# Nanobody mutations against a Hydrogenophilus DUF2249 protein

The target was a DUF2249 domain-containing protein from Hydrogenophilus.

Target sequence: MSDPAVAHDKPWAEPPPGFTEVGCVTIDARTWLPPEPFNRTIETLETLHPDQWIRLLLYRHPLPLFDALDEWGWRYSCHDHGDGTVEIHIWKPLP

Starting nanobody, numbered sequentially along the chain: QVQLAESGGGLVQAGGSLRLSCAASGRNYFGISQGWFRQAPGKERDFVAGIDLFFGDKYYADSVKGRFTITRDNYKNTLYLQMDSLKPEDTAVYYCKGDIYDRDTRKPEEVWGQGTLVTVSS

In silico complex, binder last:
Amino acid sequence: MSDPAVAHDKPWAEPPPGFTEVGCVTIDARTWLPPEPFNRTIETLETLHPDQWIRLLLYRHPLPLFDALDEWGWRYSCHDHGDGTVEIHIWKPLP
Amino acid sequence: QVQLAESGGGLVQAGGSLRLSCAASGRNYFGISQGWFRQAPGKERDFVAGIDLFFGDKYYADSVKGRFTITRDNYKNTLYLQMDSLKPEDTAVYYCKGDIYDRDTRKPEEVWGQGTLVTVSS
Repeated sequence: MSDPAVAHDKPWAEPPPGFTEVGCVTIDARTWLPPEPFNRTIETLETLHPDQWIRLLLYRHPLPLFDALDEWGWRYSCHDHGDGTVEIHIWKPLP
Repeated sequence: QVQLAESGGGLVQAGGSLRLSCAASGRNYFGISQGWFRQAPGKERDFVAGIDLFFGDKYYADSVKGRFTITRDNYKNTLYLQMDSLKPEDTAVYYCKGDIYDRDTRKPEEVWGQGTLVTVSS
């Protein structure tokens, strides 16, 4: 039996505390040009269910986006990968 | 609702410098990009410089590259335009523009300041 460990060996970071992969909404924007990553992220945030969270994939750290998320009370975490992928988790604080 | 207020315009000699400020106020919006435009008498409003608020990339019109620098202070929610090596042809009313997402209406919007006059004398 083929071992998918290479595909599963930390391909993505663990979900945020209190969340699971079932609630994950993935936005793979690694090849997108502005404003597409911003538009999709905002659209998703505005419709996100309380048990959902975003996995945003980029090749750069979106520092201005992080400042905006902080201002509005969204939580985020950033996970750098060896292939240059920047994996960003975005979620609402749990009650 | 978002409001933009420019300041820092004035009269300056050719070769001089000015710094323009654009303070944003308002609630419940997400900034997409910001920029500076200018309009000389009898002419159309022209793009000067811009910055996107996702990655922070900066853009400049060819006529100002190397002379103008756009920056943003996220904590003060203020956009700046440092204008160096000013020329008489830079004389114009300078406008701050914001492209935002209004979270109350759930729609993108353009917001403009009222403008600040820059006069460059020879």

All structures and binding effects described here came from computational prediction, not from experiments.

## 1. Asp57→Trp

Asp57→Trp, in the nanobody's CDR2, gave a large predicted loss against the starting design. Asp57 had formed a salt bridge with Arg60 in a target loop, and the mutant could not be placed reliably on the target. Tryptophan removes the negative charge and adds considerable bulk, either of which could have unsettled this site.

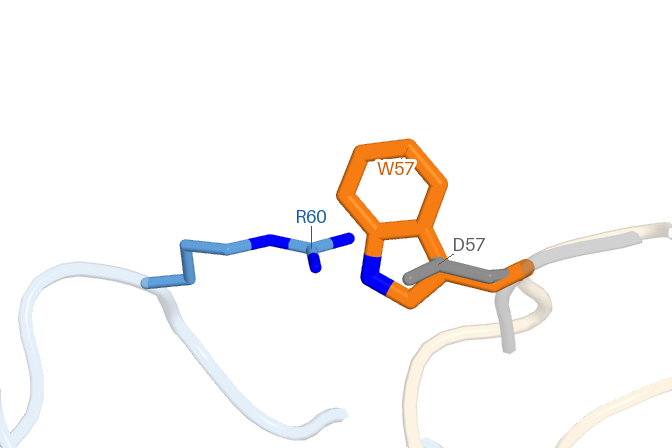
Asp57→Trp beside target Arg60, with the mutant laid onto the earlier pose, the old side chain gray, the new one orange and target residues blue. Here and below, any dashes link polar atoms that lie close in one sampled model; the description keeps to bonds found in a majority of the models.

## 2. Phe30→Val

In CDR1, Phe30→Val ranked far lower than the starting design. The phenyl ring had rested against Phe38, Ile42 and Trp72, a hydrophobic patch on the target's helices. With valine, no dependable binding mode emerged. Valine is also hydrophobic, but was probably too short to span the patch.

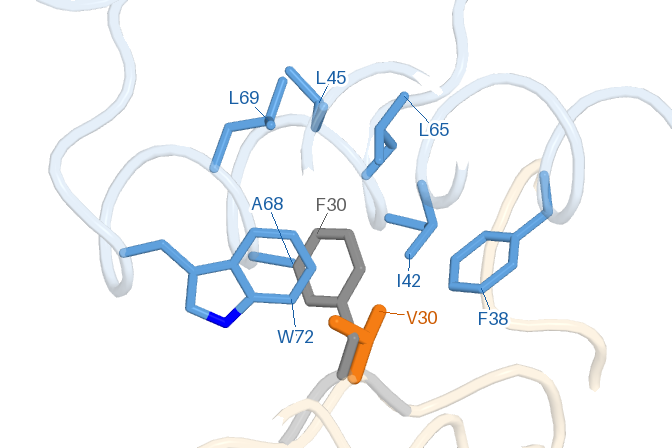
Phe30→Val with target Phe38, Ile42, Leu45, Leu65, Ala68, Leu69 and Trp72.

## 3. Tyr101→Arg

The CDR3 mutation Tyr101→Arg was predicted to be beneficial, and this became the best design so far. Tyrosine had lain against target Ile42 and Glu46. Arginine kept the Ile42 contact and formed a salt bridge with Glu46, which the nanobody's Arg106 now also touched. Arginine likely suited this helix because its long stem can cover a hydrophobic residue while its charged tip pairs with a nearby acid.

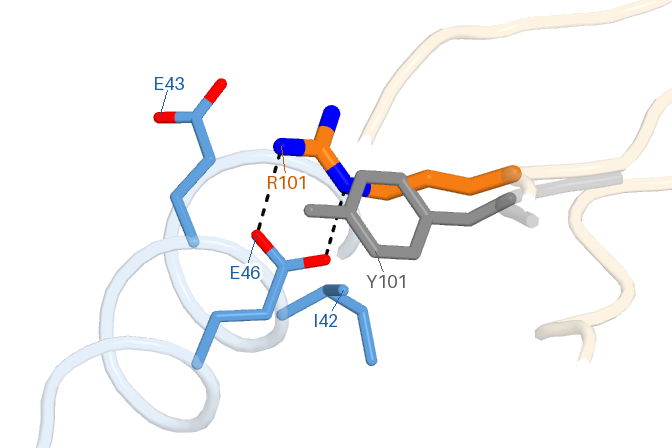
Tyr101→Arg with target Ile42, Glu43 and Glu46.

## 4. Arg101→Lys

Arg101→Lys was predicted to diminish binding sharply relative to the best design so far. Lysine formed a salt bridge with target Glu43, giving up arginine's contacts with both Glu46 and Ile42. Positive charge alone was apparently insufficient, and the reach and broad, flat tip of arginine may have mattered.

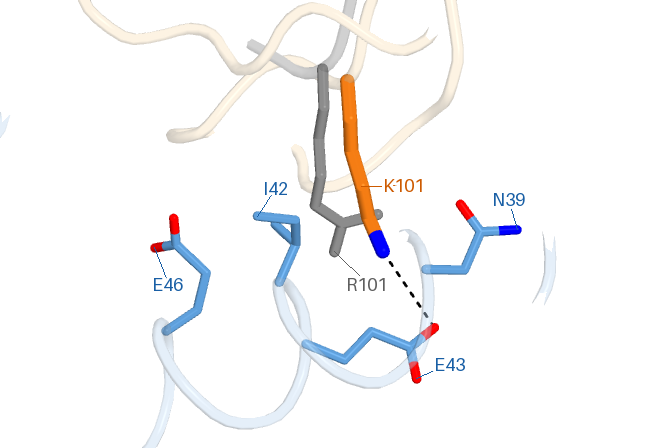
Arg101→Lys with target Asn39, Ile42, Glu43 and Glu46.

## 5. Ile32→Thr

A large predicted loss followed Ile32→Thr in CDR1. Isoleucine had sat against target Phe38, whereas the threonine mutant's position on the target was uncertain. Threonine retains the branched shape but is smaller and carries a hydroxyl, probably making it a poor partner for that nonpolar ring.

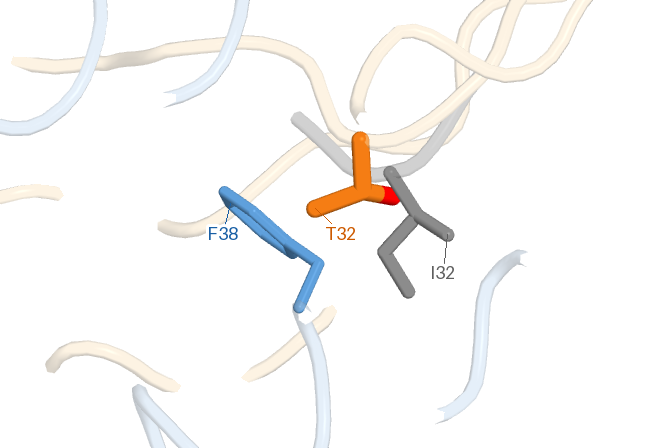
Ile32→Thr next to target Phe38.

## 6. Phe55→Leu

Phe55→Leu, in CDR2, was predicted to be strongly deleterious. Phenylalanine had covered the target's strand residue Leu58 and loop residues Arg60 and Pro62. The leucine mutant yielded no trustworthy model of the complex. A flat aromatic face can lie well against proline and arginine, and leucine's branched end may have been unable to replace it.

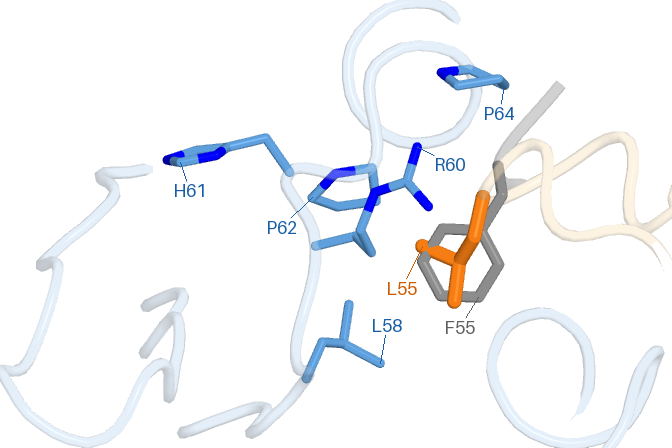
Phe55→Leu with target Leu58, Arg60, His61, Pro62 and Pro64.

## 7. Pro108→Phe

Pro108→Phe, in CDR3, was predicted to boost binding and was carried forward alongside Arg101. Proline had made no consistent contact with the target, while phenylalanine reached Asn39 and Glu43. In CDR2, Asp52 also picked up target Pro34, and Phe55 picked up His61. The ring plausibly extended the interface along the helix, since even polar side chains offer surface to lie against. Removing proline may also have let CDR3 adjust.

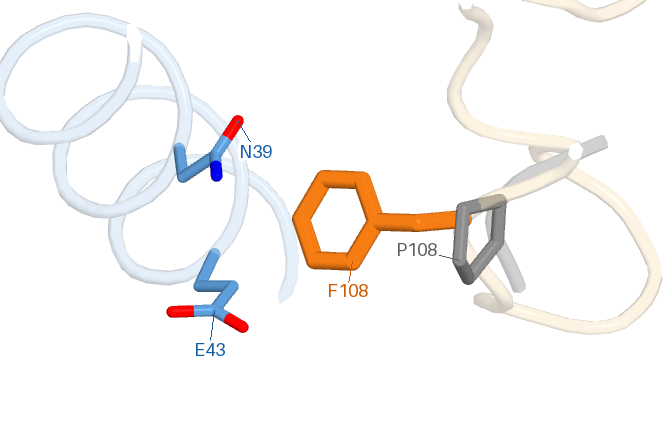
Pro108→Phe with target Asn39 and Glu43.

## 8. Arg103→Trp

With Arg103→Trp in CDR3, the design ranked far lower than the best design so far. Arg103 had paired with target Glu46 in the starting design but by now lacked a stable partner. Tryptophan touched Glu46 and Trp72, and the nanobody's Asn28 and Phe30 gained contacts with Trp72 and Ala68, respectively. However, the backbone hydrogen bond between nanobody Phe54 and target Leu65 disappeared. The bulky ring may have shifted the nanobody, adding peripheral contacts at the expense of the central fit.

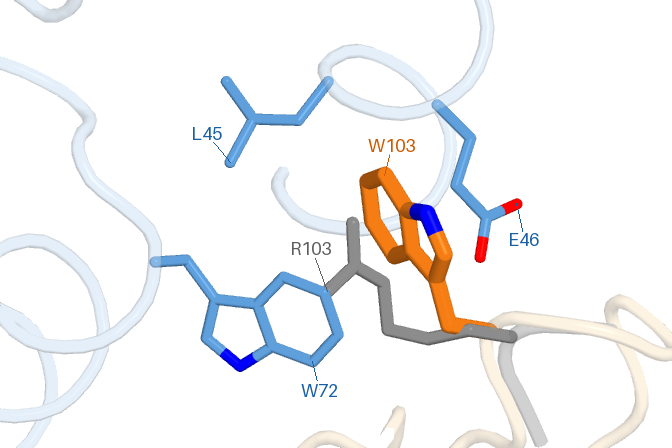
Arg103→Trp with target Leu45, Glu46 and Trp72.

## 9. Arg106→Tyr

Another CDR3 mutation, Arg106→Tyr, produced a large predicted loss. Arginine had leaned on target Glu46 and donated a hydrogen bond to its backbone. Tyrosine kept the contact without the bond. Within the nanobody, Arg101 switched its salt bridge from Glu46 to Glu43, Phe108 left Asn39, and Phe54 lost its backbone bond to Leu65, although Phe30 regained Phe38. Arg106 seemed to help hold CDR3 in register along the helix.

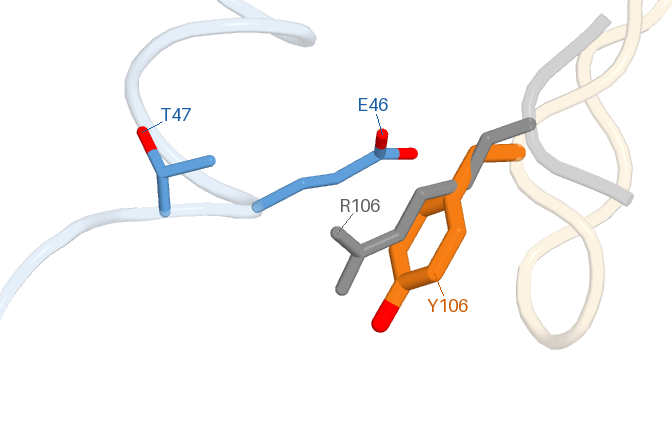
Arg106→Tyr with target Glu46 and Thr47.

## 10. Phe30→Tyr

Phe30→Tyr was predicted to be neutral and was not kept. Both rings contacted target Ile42 and Trp72. The added hydroxyl appeared to be tolerated without finding a useful partner, consistent with this position depending mainly on ring surface.

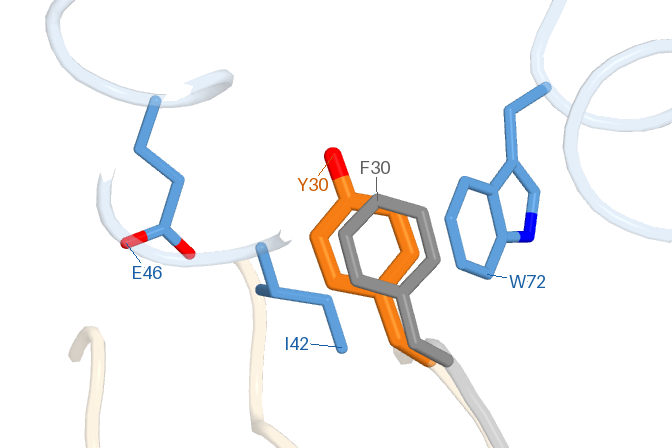
Phe30→Tyr with target Ile42, Glu46 and Trp72.

## 11. Phe54→Met

In CDR2, Phe54→Met was predicted to diminish binding greatly. Phenylalanine had occupied a hydrophobic site formed by target Pro37, Phe38, Leu58, Pro62 and Leu65. Methionine reached the same residues, but the backbone hydrogen bond to Leu65 was gone. Nearby, the nanobody's Asp52 and Phe55 both lost Pro34, and Phe55 lost His61. A flexible chain probably positioned the loop less firmly than a rigid ring.

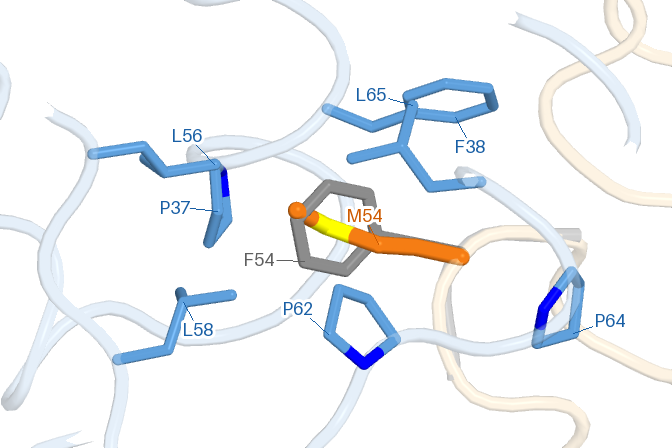
Phe54→Met with target Pro37, Phe38, Leu56, Leu58, Pro62, Pro64 and Leu65.

## 12. Phe54→Tyr

Phe54→Tyr ranked far lower than the best design so far. Tyrosine gave up phenylalanine's hydrophobic site and backbone bond, touching only target Pro64. The disruption spread: framework Asn74 lost its hydrogen bond to target Asp67, Arg106 lost its bond to the Glu46 backbone, and Phe108 left Glu43. The site likely had neither room nor a polar partner for the hydroxyl that position 30 had tolerated.

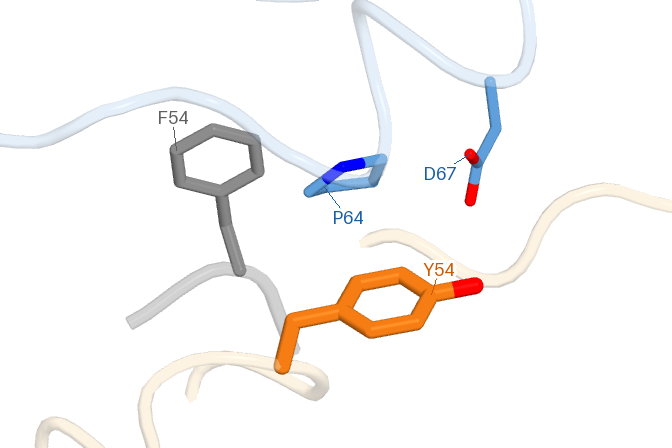
Phe54→Tyr with target Pro64 and Asp67, with the old nanobody laid onto the new pose.

## 13. Leu53→Tyr

Leu53→Tyr, also in CDR2, was predicted to be deleterious. Leucine had only grazed target Phe38, Pro64 and Leu65. The tyrosine mutant formed a backbone hydrogen bond from position 53 to Leu65, while neighboring Asp52 lost target Pro34. The larger side chain may have nudged the loop, though these contacts did not clearly explain the result.

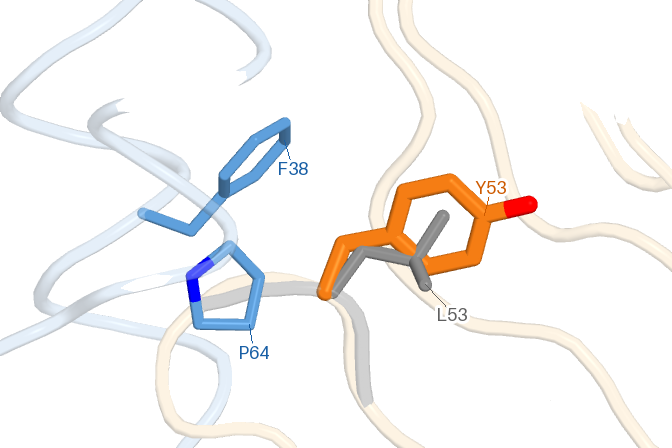
Leu53→Tyr with target Phe38 and Pro64.

## 14. Asn28→Tyr

The CDR1 mutation Asn28→Tyr brought a large predicted loss. Asparagine had no lasting target contact, and tyrosine merely brushed Trp72. Meanwhile, CDR2 lost both the Asp52 contact with target Pro34 and the Phe54 backbone bond to Leu65. The ring added little surface to the interface and may have altered how the nanobody sat.

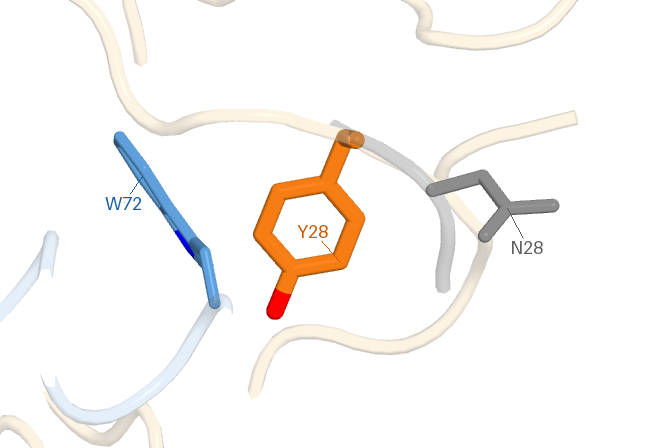
Asn28→Tyr near target Trp72.

## 15. Phe55→Val

Phe55→Val was predicted to be highly deleterious. By this stage, phenylalanine spanned target Pro34, Leu58, Arg60, His61 and Pro62. Valine retained only Arg60 and Pro62, adding a backbone hydrogen bond to Arg60. The nanobody's Asn28 gained Trp72, but Asp52 lost Pro34 and Phe54 lost Pro62. Together with the leucine mutant, this suggested that position 55 needed a broad ring as well as hydrophobicity.

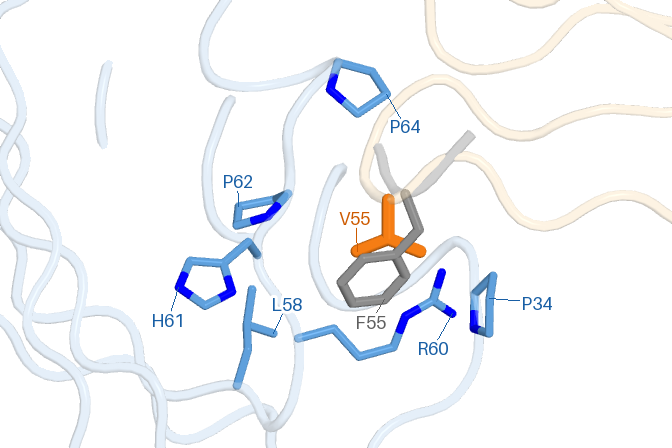
Phe55→Val with target Pro34, Leu58, Arg60, His61, Pro62 and Pro64.

## 16. Phe30→Trp

Phe30→Trp gave a large predicted gain and became the best design so far, retaining Arg101 and Phe108. Where phenylalanine had touched target Ile42 and Trp72, tryptophan also reached Phe38, Leu45, Ala68 and Leu69. Its fused rings apparently filled the hydrophobic groove between the target's helices. That reading also fitted valine, which offered less surface, and tyrosine, which added only a polar tip.

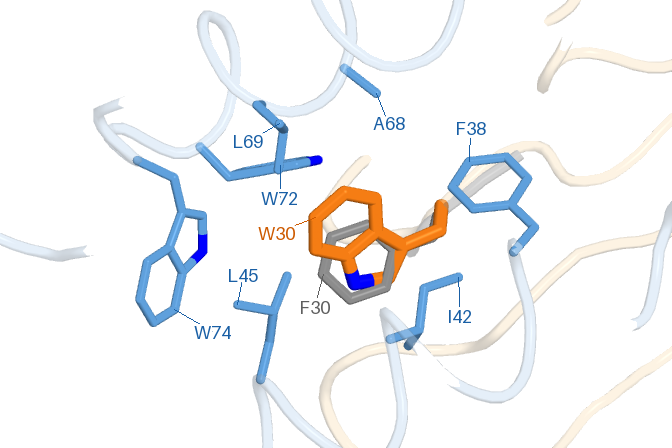
Phe30→Trp with target Phe38, Ile42, Leu45, Ala68, Leu69, Trp72 and Trp74.

## 17. Arg106→Asn

Arg106→Asn ranked lower than the best design so far, now carrying Trp30. Arginine's contact with target Glu46 and its hydrogen bond to that residue's backbone both vanished, leaving asparagine without a regular partner. The nanobody's Phe108 also lost Glu43. Asparagine can donate hydrogen bonds but was probably too short, and like tyrosine it lacked a positive charge for this acidic surface.

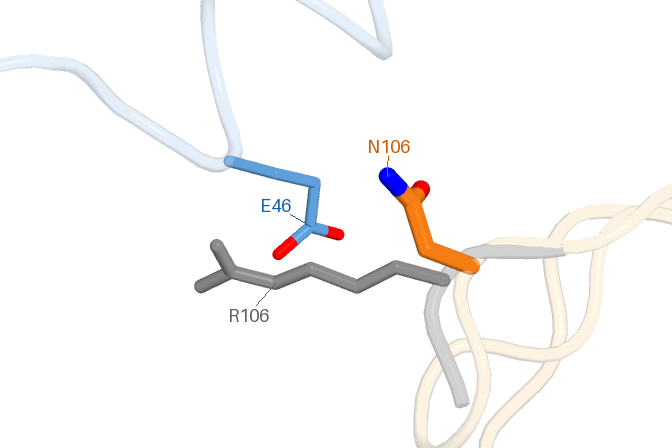
Arg106→Asn near target Glu46.

## 18. Tyr29→Leu

In CDR1, Tyr29→Leu was predicted to diminish binding substantially. Both side chains made only glancing contact with target Trp72, so the direct contacts did not explain the loss. Elsewhere in the nanobody, Trp30 lost Leu69, Asp52 lost Pro34, and Phe54 lost its backbone bond to Leu65. Tyr29 may have supported the loop shape that presented Trp30.

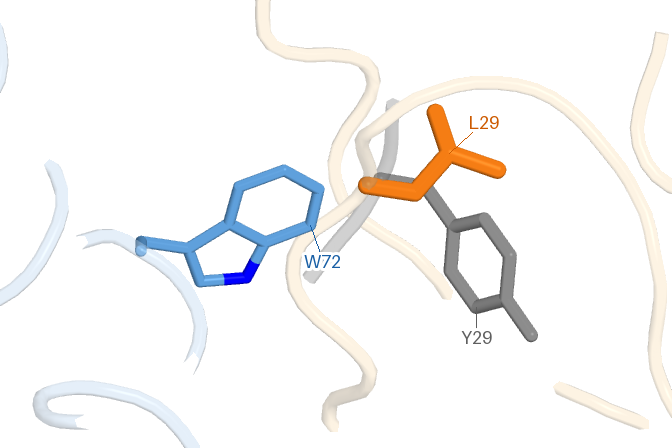
Tyr29→Leu near target Trp72.

## 19. Arg103→Lys

Arg103→Lys left predicted binding essentially unchanged, so arginine was retained. In the best design so far, Arg103 lay against target Trp72, and lysine did the same. Either long, flexible, positive side chain seemed adequate here, in contrast to bulky tryptophan at this position or lysine at position 101.

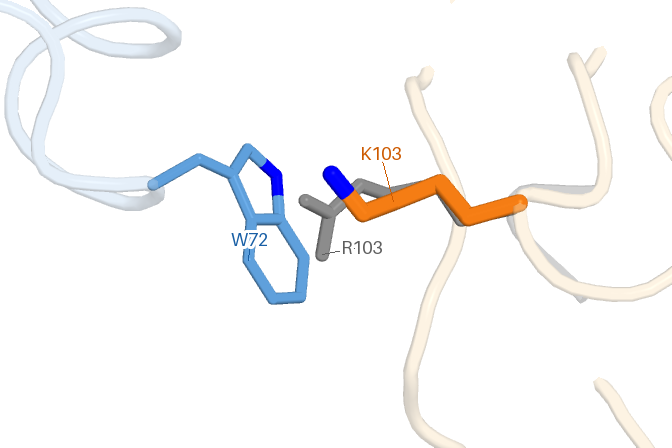
Arg103→Lys next to target Trp72.

## What the predictions favor for this target

The best design overall carried Phe30→Trp + Tyr101→Arg + Pro108→Phe. It ranked far higher than the starting design, and its interface was modelled with confidence.

Final nanobody: QVQLAESGGGLVQAGGSLRLSCAASGRNYWGISQGWFRQAPGKERDFVAGIDLFFGDKYYADSVKGRFTITRDNYKNTLYLQMDSLKPEDTAVYYCKGDIRDRDTRKFEEVWGQGTLVTVSS

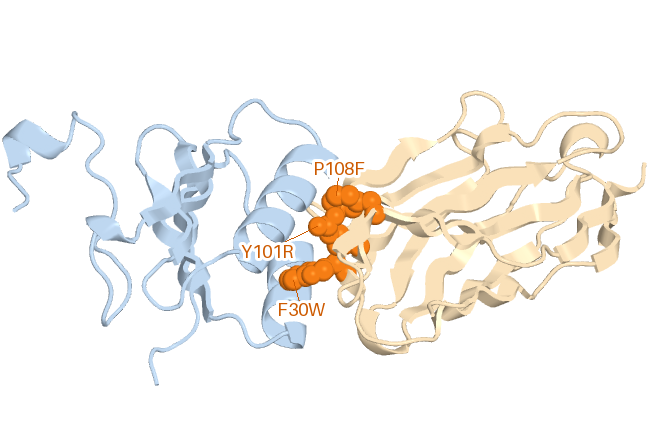
The whole final complex, with the target pale blue, the nanobody pale orange and side chains that differ from the start as orange spheres.

The predictions favored closely fitted aromatic side chains on the target's hydrophobic surface. Nanobody position 30 did best with tryptophan, in the groove running from target Phe38 and Ile42 to Leu69 and Trp72, with Ile32 also covering Phe38. Position 54 favored phenylalanine in the site around target Pro37, Leu58 and Leu65, with its backbone bond to Leu65 intact. Position 55 favored phenylalanine across the loop from Arg60 to Pro62.

Around that core, the models favored specific polar pairings: nanobody Asp57 with target Arg60, and arginines at 101 and 106 engaging Glu46 through its side chain and backbone, respectively. Phe108 extended the interface over target Asn39 and Glu43, while position 103 accepted arginine or lysine beside Trp72.

The predictions argued against smaller aliphatic residues at 30 and 55, methionine or tyrosine at 54, threonine at 32, and the tested replacements of Asp57, Arg101 and Arg106. They also disfavored added bulk at 28, 53 and 103, and leucine in place of Tyr29. New contacts tended to pay off only when the existing fit, especially that of CDR2, was preserved.